# Designing a nanobody against a VapC family toxin

The target was a type II toxin-antitoxin system VapC family toxin from Cytophagales, possibly a single domain of it.

Target sequence: MNQNTHILDTNILVLFVKNANFSQYFKAIYLDDSAKRVAVSIVSIGELDSIILQNEWGQKKIYQLNTILKNLDVISINNQAQVQAYSVLDAFSQGKLKNNPLPSGMTARNMGKNDLWIAATAYAISATLITTDKDFAHLDPQFITVDCIDIQRFK

Starting nanobody, numbered sequentially along the chain: QVQLQESGGGLVQPGGSLRLSCAASGRTDNIFTMSWFRQAPGKEREFVATAHVINGRTFYADSVQGRFTVSRDNAKNTVYLQMNSLKPEDTAVYYCAIIGFRGETDMEQYWGQGTQVTVSS

Folding the sequences together gives this model.
């Protein structure tokens, strides 16, 4: 079991670059711990490259991004487990698995396609999904483990 | 297709234990999950526990964590639910469910008939 494997949503990488307090916290808890494996989906790399272009990031931000990326396993989309998980997670999220309801108090949703691939990858590599967004919360605990970090801690 | 048969339900006192079984027969290759759900009278069906075949992990609803254990017999496509420290709130019909695939992309969902668990003093 890969109990110490973690996969990041894209926003964690953006926050690492933009917030020094978060960067110090994340490095200490996740990157400096040799027992932890930290991964990111190839779809997040595509999203980050787009953000860099749109927002014209300078050398300092690119250096900070490269600092975190060299510690991460980049996971391609290349196997049946990811594809099957994508379809099951999407159907579940939309409330389309008959008699398999969303957690109490949660409603059907259309997840973003990249978010679905990130969640499917978390499933396929047995990783805890680290995020700042509640859009993944309904997948815990039936399909994956989600750790949602409260960004207010880092103001 | 796939036929699911639950067994092992019954009447038990609070604090007692039961072990449920669910045997899958028919075409049982390409199973994605084997899961337990339950439904109490007048309530919605709710998730209890799942065994994920591909990654080997198990997950539990918060209400049963630490009391219930799901396991799978790798050779027989049979899933078990060991239920310990039973409470009256666990009284329900328990259903076995499978998500599987025909080939790589044709998702199928199968449900058993259910087995009654009653926890009463």
């Amino acid at each position: 079991m890969n109990q110490n494997t973690h996969i990041l949503d894209t926003n964690i990488l953006v926050l690492f670059v933009k917030n020094a307090n978060f960067s110090q916290y994340f490095k200490a808890i996740y990157l400096d711990d040799s027992a932890k494996r930290v991964a990111v989906s190839i779809v997040s790399i595509g999203e980050l490259d787009s953000i860099i272009l749109q927002n014209e990031w300078g050398q300092k931000k690119i250096y900070q991004l490269n600092t975190i990326l060299k510690n991460l396993d980049v996971i391609s989309i290349n196997n049946q487990a990811q594809v099957q998980a994508y379809s099951v997670l999407d159907a579940f999220s939309q409330g389309k698995l008959k008699n398999n309801p969303l957690p109490s108090g949660m409603t059907a949703r259309n997840m973003g396609k990249n978010d679905l691939w990130i969640a499917a990858t978390a499933y396929a590599i047995s990783a805890t999904l680290i995020t700042t967004d509640k859009d993944f919360a309904h997948l815990d605990p039936q399909f994956i483990t989600v750790d949602c970090i409260d960004i207010q801690r880092f103001k | 297709q796939v036929q699911l048969q639950e067994s092992g339900g019954g009447l038990v006192q609070p604090g007692g234990s039961l072990r449920l079984s669910c045997a899958a027969s028919g075409r049982t290759d390409n199973i994605f999950t084997m899961s337990w759900f339950r439904q109490a009278p007048g309530k919605e069906r709710e998730f209890v526990a799942t065994a994920h075949v591909i990654n080997g992990r198990t997950f539990y609803a918060d209400s049963v964590q630490g009391r219930f254990t799901v396991s799978r017999d790798n050779a027989k496509n049979t899933v078990y639910l060991q239920m310990n420290s039973l409470k009256p709130e666990d009284t329900a019909v328990y259903y076995c469910a499978i998500i599987g695939f025909r080939g790589e992309t044709d998702m199928e969902q199968y449900w058993g008939q259910g087995t009654q668990v009653t926890v009463s003093s």

All structures and binding effects described here were computed, and none was measured.

## 1. Positions 57, 59 and 104

The first variant changed the binder's arginine 57 to proline and phenylalanine 59 to tyrosine in CDR2, and glutamate 104 to arginine in CDR3. On the target, Arg57 had grazed Thr145, Phe59 had rested against Pro141 and Gln142, and Glu104 had touched Gln80. Following these replacements, the binder was predicted to bind far more weakly than the starting design, with no reliable pose. Proline's backbone constraint or the charge reversal could have been responsible.

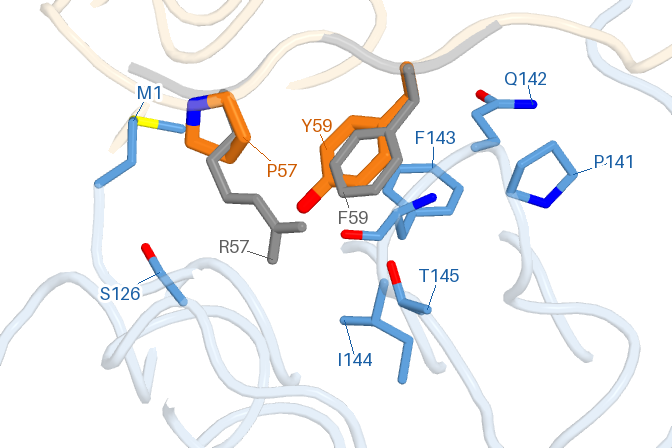
Arginine 57 to proline and phenylalanine 59 to tyrosine, overlaid on the earlier pose near target Pro141, Gln142 and Thr145, with old side chains gray, new ones orange and target residues blue. Each close-up shows one of several predicted models, with close polar atoms joined by dashes; some don't hold up in repeat predictions, and the text doesn't count them.

## 2. Position 101

Phenylalanine 101 to glutamine altered a CDR3 residue lying against Gln84 and Val88 of a target helix. With this replacement, the modelled complex seemed much more loosely bound, and its geometry was uncertain. A polar amide probably covered the valine poorly.

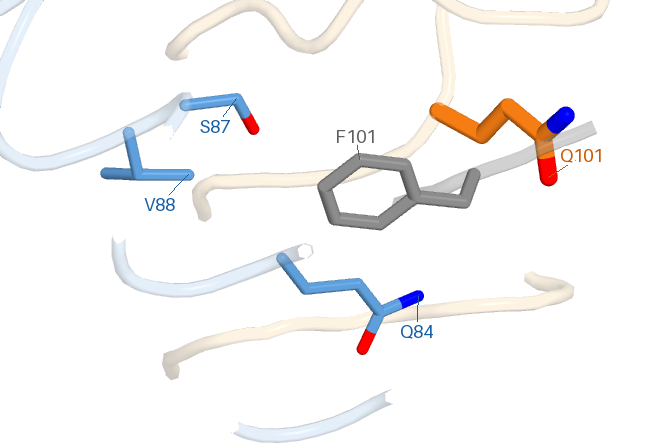
Phenylalanine 101 to glutamine, beside target Gln84 and Val88.

## 3. Positions 55 and 101

Asparagine 55 to leucine was paired with phenylalanine 101 to tyrosine. Asn55, in CDR2, had touched the target's Tyr123 and hydrogen-bonded to its backbone, while Phe101 had covered target Gln84 and Val88. Modelling suggested far poorer binding and gave no dependable placement. Leucine's side chain cannot hydrogen-bond, and tyrosine adds a hydroxyl, so either might have interfered.

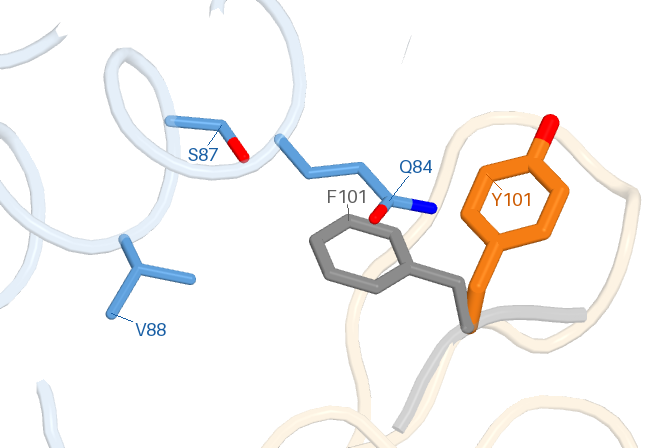
Phenylalanine 101 to tyrosine, overlaid on the earlier pose near target Gln84 and Val88.

## 4. Positions 57, 59 and 101

This variant combined arginine 57 to lysine, phenylalanine 59 to asparagine and phenylalanine 101 to leucine. The old residues had met the target at Thr145 (faintly), Pro141 and Gln142, and Gln84 and Val88, respectively. The variant was expected to bind more tightly than the starting design, and all three replacements were carried forward.

Lys57 reached target Ser126, Asn59 touched target Pro141 and hydrogen-bonded to its backbone, and Leu101 kept Gln84 but lost Val88. Elsewhere, binder Phe47 met target Pro141, while binder Gln109 and Trp111 gained hydrogen bonds to target Asn100 and the Lys98 backbone, respectively. Smaller side chains may have let the binder settle closer, although no single replacement could be credited.

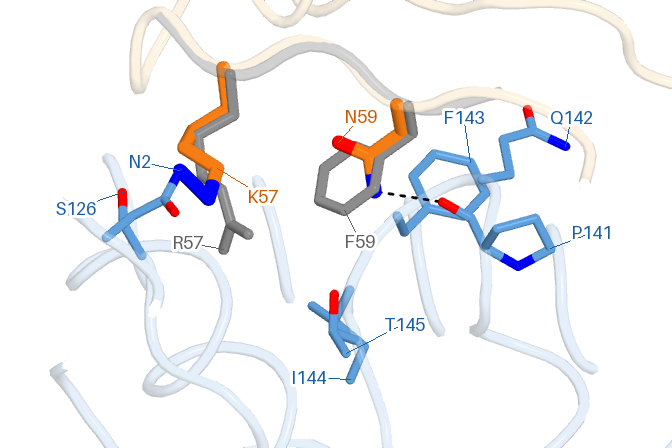
Arginine 57 to lysine and phenylalanine 59 to asparagine, near target Ser126, Pro141 and Gln142.

## 5. Positions 57 and 109

Lysine 57 to leucine accompanied glutamine 109 to methionine. Lys57 had touched target Ser126; Gln109, in CDR3, had leaned on target Leu97 and hydrogen-bonded to Asn100 and the Lys98 backbone. This form was predicted to grip the target far less tightly than the best design so far, without a credible pose. Losing the glutamine amide was a plausible cause.

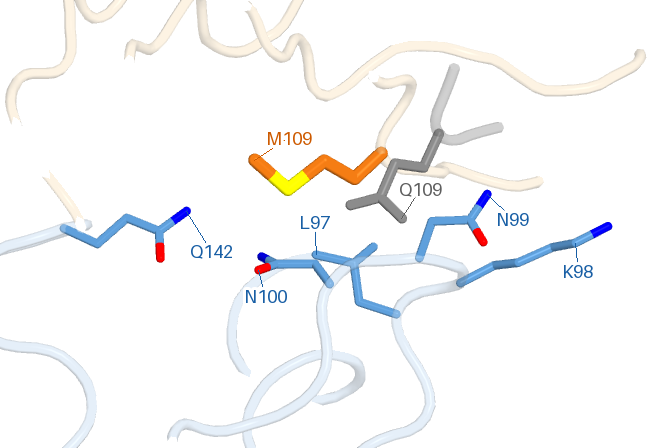
Glutamine 109 to methionine, beside target Leu97, Lys98 and Asn100.

## 6. Positions 52, 57 and 109

The replacements were histidine 52 to glutamine, lysine 57 to arginine and glutamine 109 to leucine. His52, in CDR2, had nestled against target Tyr123 and Phe143, hydrogen-bonding to Tyr123 and the Gln142 backbone. Lys57 had met target Ser126, and Gln109 the target's Leu97–Asn100 loop. The computed outcome was a greatly destabilized complex with no trustworthy arrangement. Arginine had been tolerated originally, which cast more suspicion on losing the histidine ring or glutamine amide.

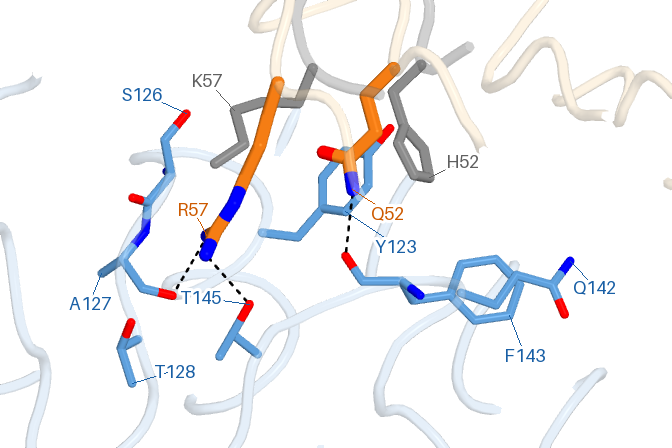
Histidine 52 to glutamine and lysine 57 to arginine, near target Tyr123, Ser126, Gln142 and Phe143.

## 7. Positions 50, 54 and 55

Three CDR2 replacements came together: threonine 50 to leucine, isoleucine 54 to threonine and asparagine 55 to aspartate. On the target, Thr50 had brushed Gln142, Ile54 had covered Ala81 and Tyr123, and Asn55 had bonded to the Tyr123 backbone. Afterwards, predicted binding was much weaker and the pose unresolved. Threonine offers less nonpolar surface than isoleucine, and aspartate lacks asparagine's hydrogen-bond donor; either could have mattered.

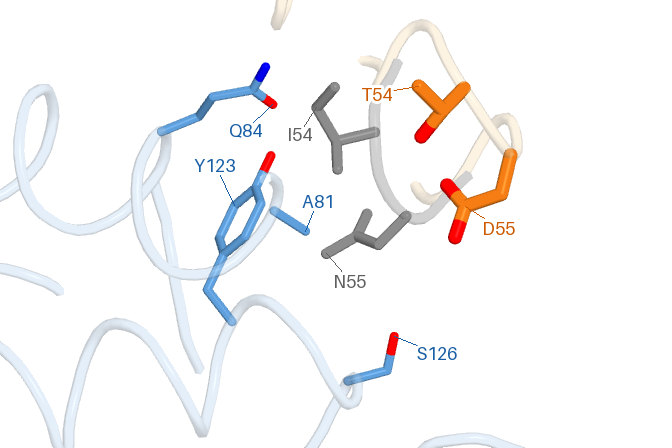
Isoleucine 54 to threonine and asparagine 55 to aspartate, overlaid on the earlier pose near target Ala81 and Tyr123.

## 8. Position 55

Asparagine 55 to glycine removed the side chain that had touched target Tyr123 and bonded to its backbone. With glycine, the computed complex seemed far looser and lacked a convincing pose. The amide probably anchored CDR2, though added flexibility may also have contributed.

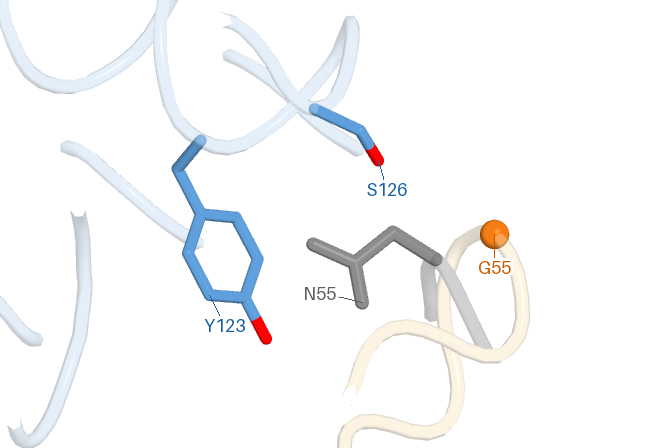
Asparagine 55 to glycine, near target Tyr123 and Ser126.

## 9. Positions 32 and 57

Phenylalanine 32 to leucine was combined with lysine 57 to leucine. Phe32, in CDR1, had sat among the target's Gln84, Ala85, Val88, Tyr123 and Phe143, and Lys57 beside target Ser126. The calculation suggested much poorer binding and left the placement doubtful. Leucine may have underfilled the largely hydrophobic site at 32, but its effect was not isolated.

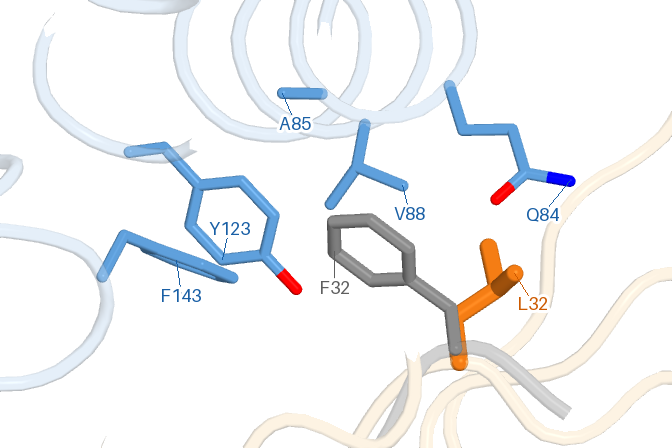
Phenylalanine 32 to leucine, among target Gln84, Ala85, Val88, Tyr123 and Phe143.

## 10. Position 101

Leucine 101 to tyrosine put a ring where leucine had touched target Gln84. The variant was expected to bind far less tightly than the best design so far, and no firm pose emerged. Since phenylalanine had fitted here, the hydroxyl was the likely difficulty.

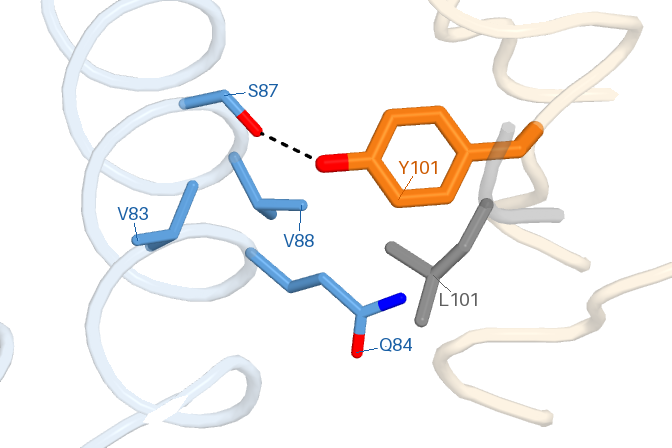
Leucine 101 to tyrosine, beside target Gln84, Ser87 and Val88.

## 11. Positions 55 and 101

Asparagine 55 to arginine and leucine 101 to lysine altered the residues facing target Tyr123 and Gln84, respectively. This form had a much weaker predicted grip and could not be placed reliably. Long, charged side chains probably substituted poorly for a compact amide and a nonpolar contact.

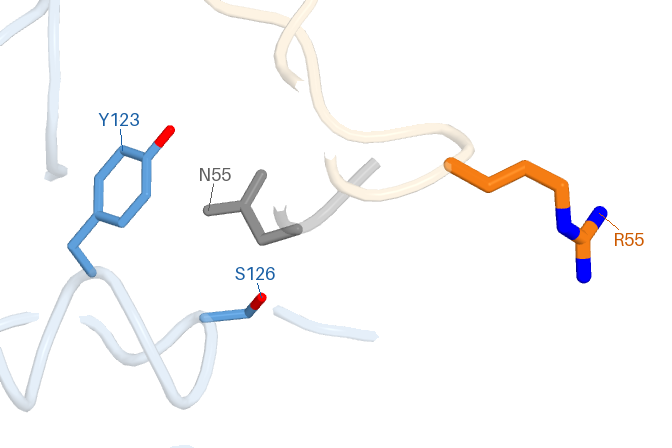
Asparagine 55 to arginine, overlaid on the earlier pose near target Tyr123 and Ser126.

## 12. Positions 32 and 99

Phenylalanine 32 to asparagine came with isoleucine 99 to lysine in CDR3. Both old residues had contacted target Val88 and Phe143, with Phe32 also reaching Gln84, Ala85 and Tyr123. The predicted result was severe destabilization, with no clear binding mode. Burying polar groups against this hydrophobic patch was probably costly.

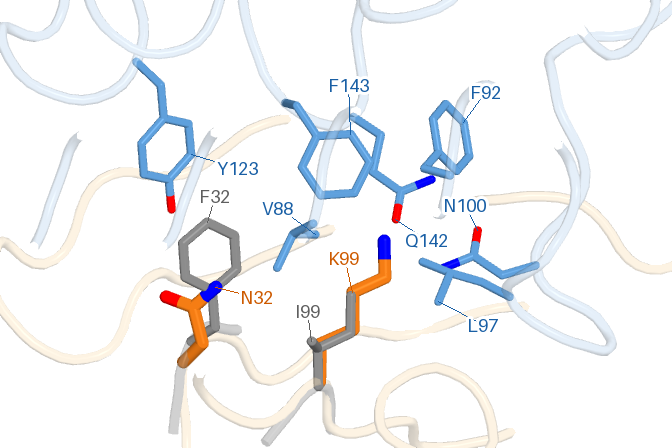
Phenylalanine 32 to asparagine and isoleucine 99 to lysine, overlaid on the earlier pose near target Val88, Tyr123 and Phe143.

## 13. Positions 32 and 54

Phenylalanine 32 to tyrosine was joined by isoleucine 54 to threonine. Both old residues had touched target Tyr123, with Phe32 also against the helix around Val88 and Ile54 against Ala81. Following these replacements, the binder was computed to bind far more weakly, in an uncertain orientation. Each introduced a hydroxyl that may have lacked a partner.

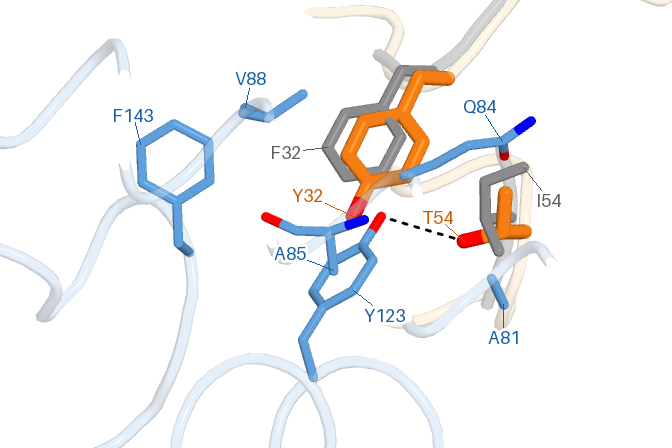
Phenylalanine 32 to tyrosine and isoleucine 54 to threonine, near target Ala81, Val88 and Tyr123.

## 14. Position 59

Asparagine 59 to glutamate changed the residue hydrogen-bonded to the target's Pro141 backbone. With glutamate, the modelled complex seemed much looser, and no pose was dependable. A carboxylate beside a backbone carbonyl, with target Asp140 nearby, was probably unfavorable.

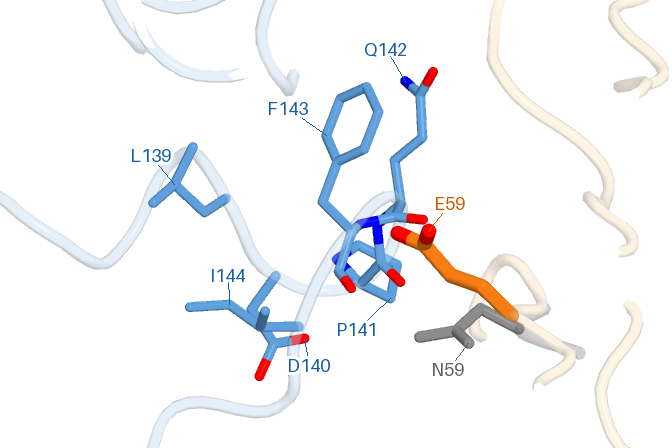
Asparagine 59 to glutamate, overlaid on the earlier pose near target Asp140, Pro141 and Gln142.

## 15. Positions 99 and 101

This variant carried isoleucine 99 to leucine and leucine 101 to lysine. Ile99 had contacted target Val88 and Phe143, and Leu101 target Gln84. Modelling suggested poorer binding than the best design so far.

Leu99 shifted to target Leu97, and Lys101 made no lasting contact. Binder Glu44, Met107 and Glu108 gained contacts, while binder Phe37, Arg45 and Asn55 lost some. The gains apparently failed to offset the looser fit of positions 99 and 101 against the helix.

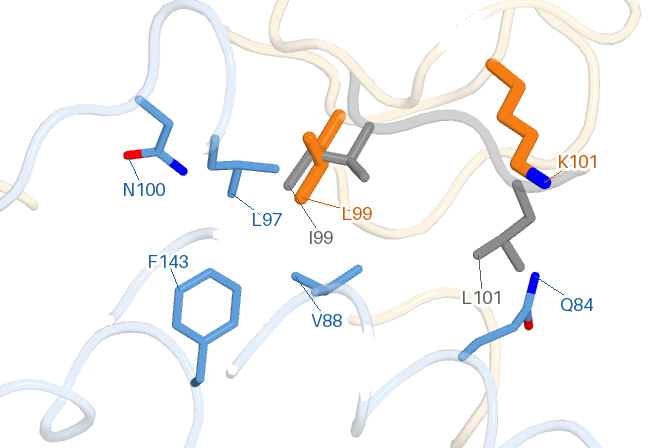
Isoleucine 99 to leucine and leucine 101 to lysine, near target Gln84, Val88, Leu97 and Phe143.

## 16. Position 101

Leucine 101 to phenylalanine restored the original residue where leucine had touched only target Gln84. The variant was expected to bind more tightly than the best design so far, and it was carried forward.

Phe101 spanned target Gln84 and Val88, and binder Met107 gained target Val88 and Leu97. Better hydrophobic coverage apparently outweighed the loss of binder Asn55's packing against target Tyr123, Lys57's contact with Ser126 and Gln109's bond to Asn100. The gain in variant 4 had therefore probably come from positions 57 and 59.

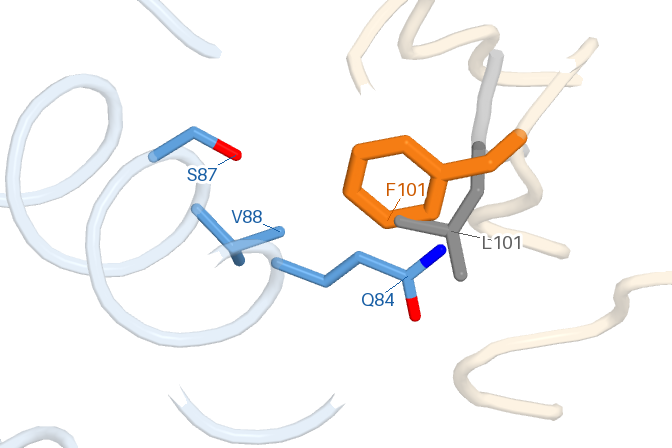
Leucine 101 to phenylalanine, beside target Gln84 and Val88.

## 17. Positions 57 and 59

Lysine 57 to isoleucine was paired with asparagine 59 to alanine. Lys57 had by now formed a hydrogen bond to target Thr145, while Asn59 had touched target Pro141 and Gln142 and bonded to the Pro141 backbone. This form was predicted to grip more tightly than the best design so far, and both replacements were kept.

Ile57 rested against target Ser126, and Ala59 against target Gln142. The lost hydrogen bonds were apparently dispensable, perhaps because compact nonpolar side chains cost less to strip of water. The contacts alone did not explain the gain or apportion it.

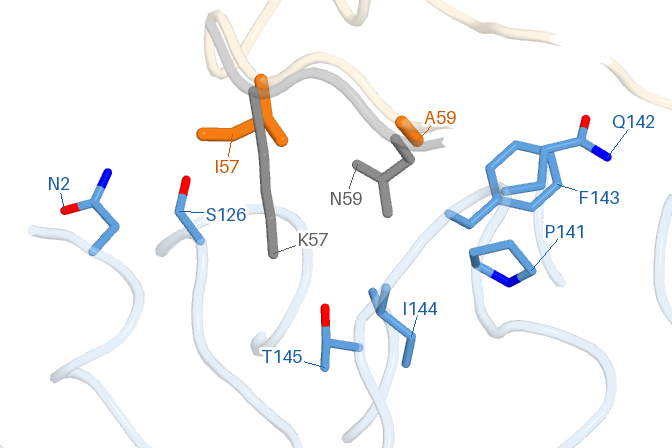
Lysine 57 to isoleucine and asparagine 59 to alanine, near target Ser126, Pro141, Gln142 and Thr145.

## What the predictions favored

Variant 17 was the best overall, differing from the start only by arginine 57 to isoleucine and phenylalanine 59 to alanine. Its predicted binding was far better than the starting design's, with moderate confidence in the interface.

Final sequence: QVQLQESGGGLVQPGGSLRLSCAASGRTDNIFTMSWFRQAPGKEREFVATAHVINGITAYADSVQGRFTVSRDNAKNTVYLQMNSLKPEDTAVYYCAIIGFRGETDMEQYWGQGTQVTVSS

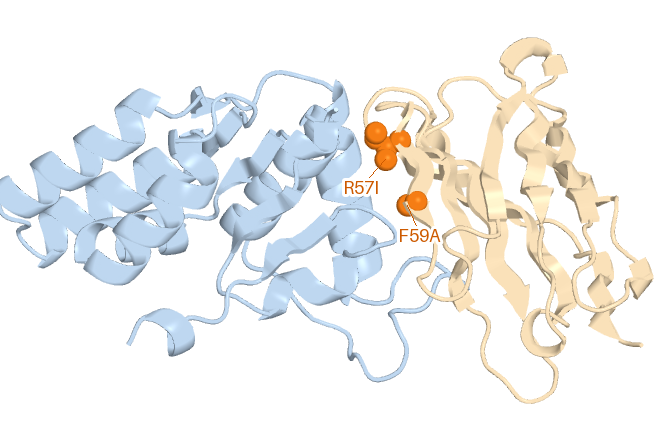
The final complex, with the target pale blue, the binder pale orange and side chains differing from the start as orange spheres.

The predictions favored hydrophobic coverage of the target helix from Ala81 to Val88, supplied by binder Phe32, Ile54, Ile99, Phe101 and Met107. At 101, phenylalanine outperformed leucine, while glutamine and tyrosine fared badly.

They also favored keeping binder side chains that hydrogen-bonded to the target's backbone: His52 to Gln142, Asn55 to Tyr123, and Gln109 and Trp111 to Lys98. Of these, only Asn55 was tested alone. Binder framework residues Phe37, Arg45 and Phe47 added support against the target's loops.

Positions 57 and 59 offered room for change, with isoleucine and alanine the preferred pair. The predictions argued against a negative charge at 59, removing the amide at 55, and hydroxyls or charges on the binder's hydrophobic face.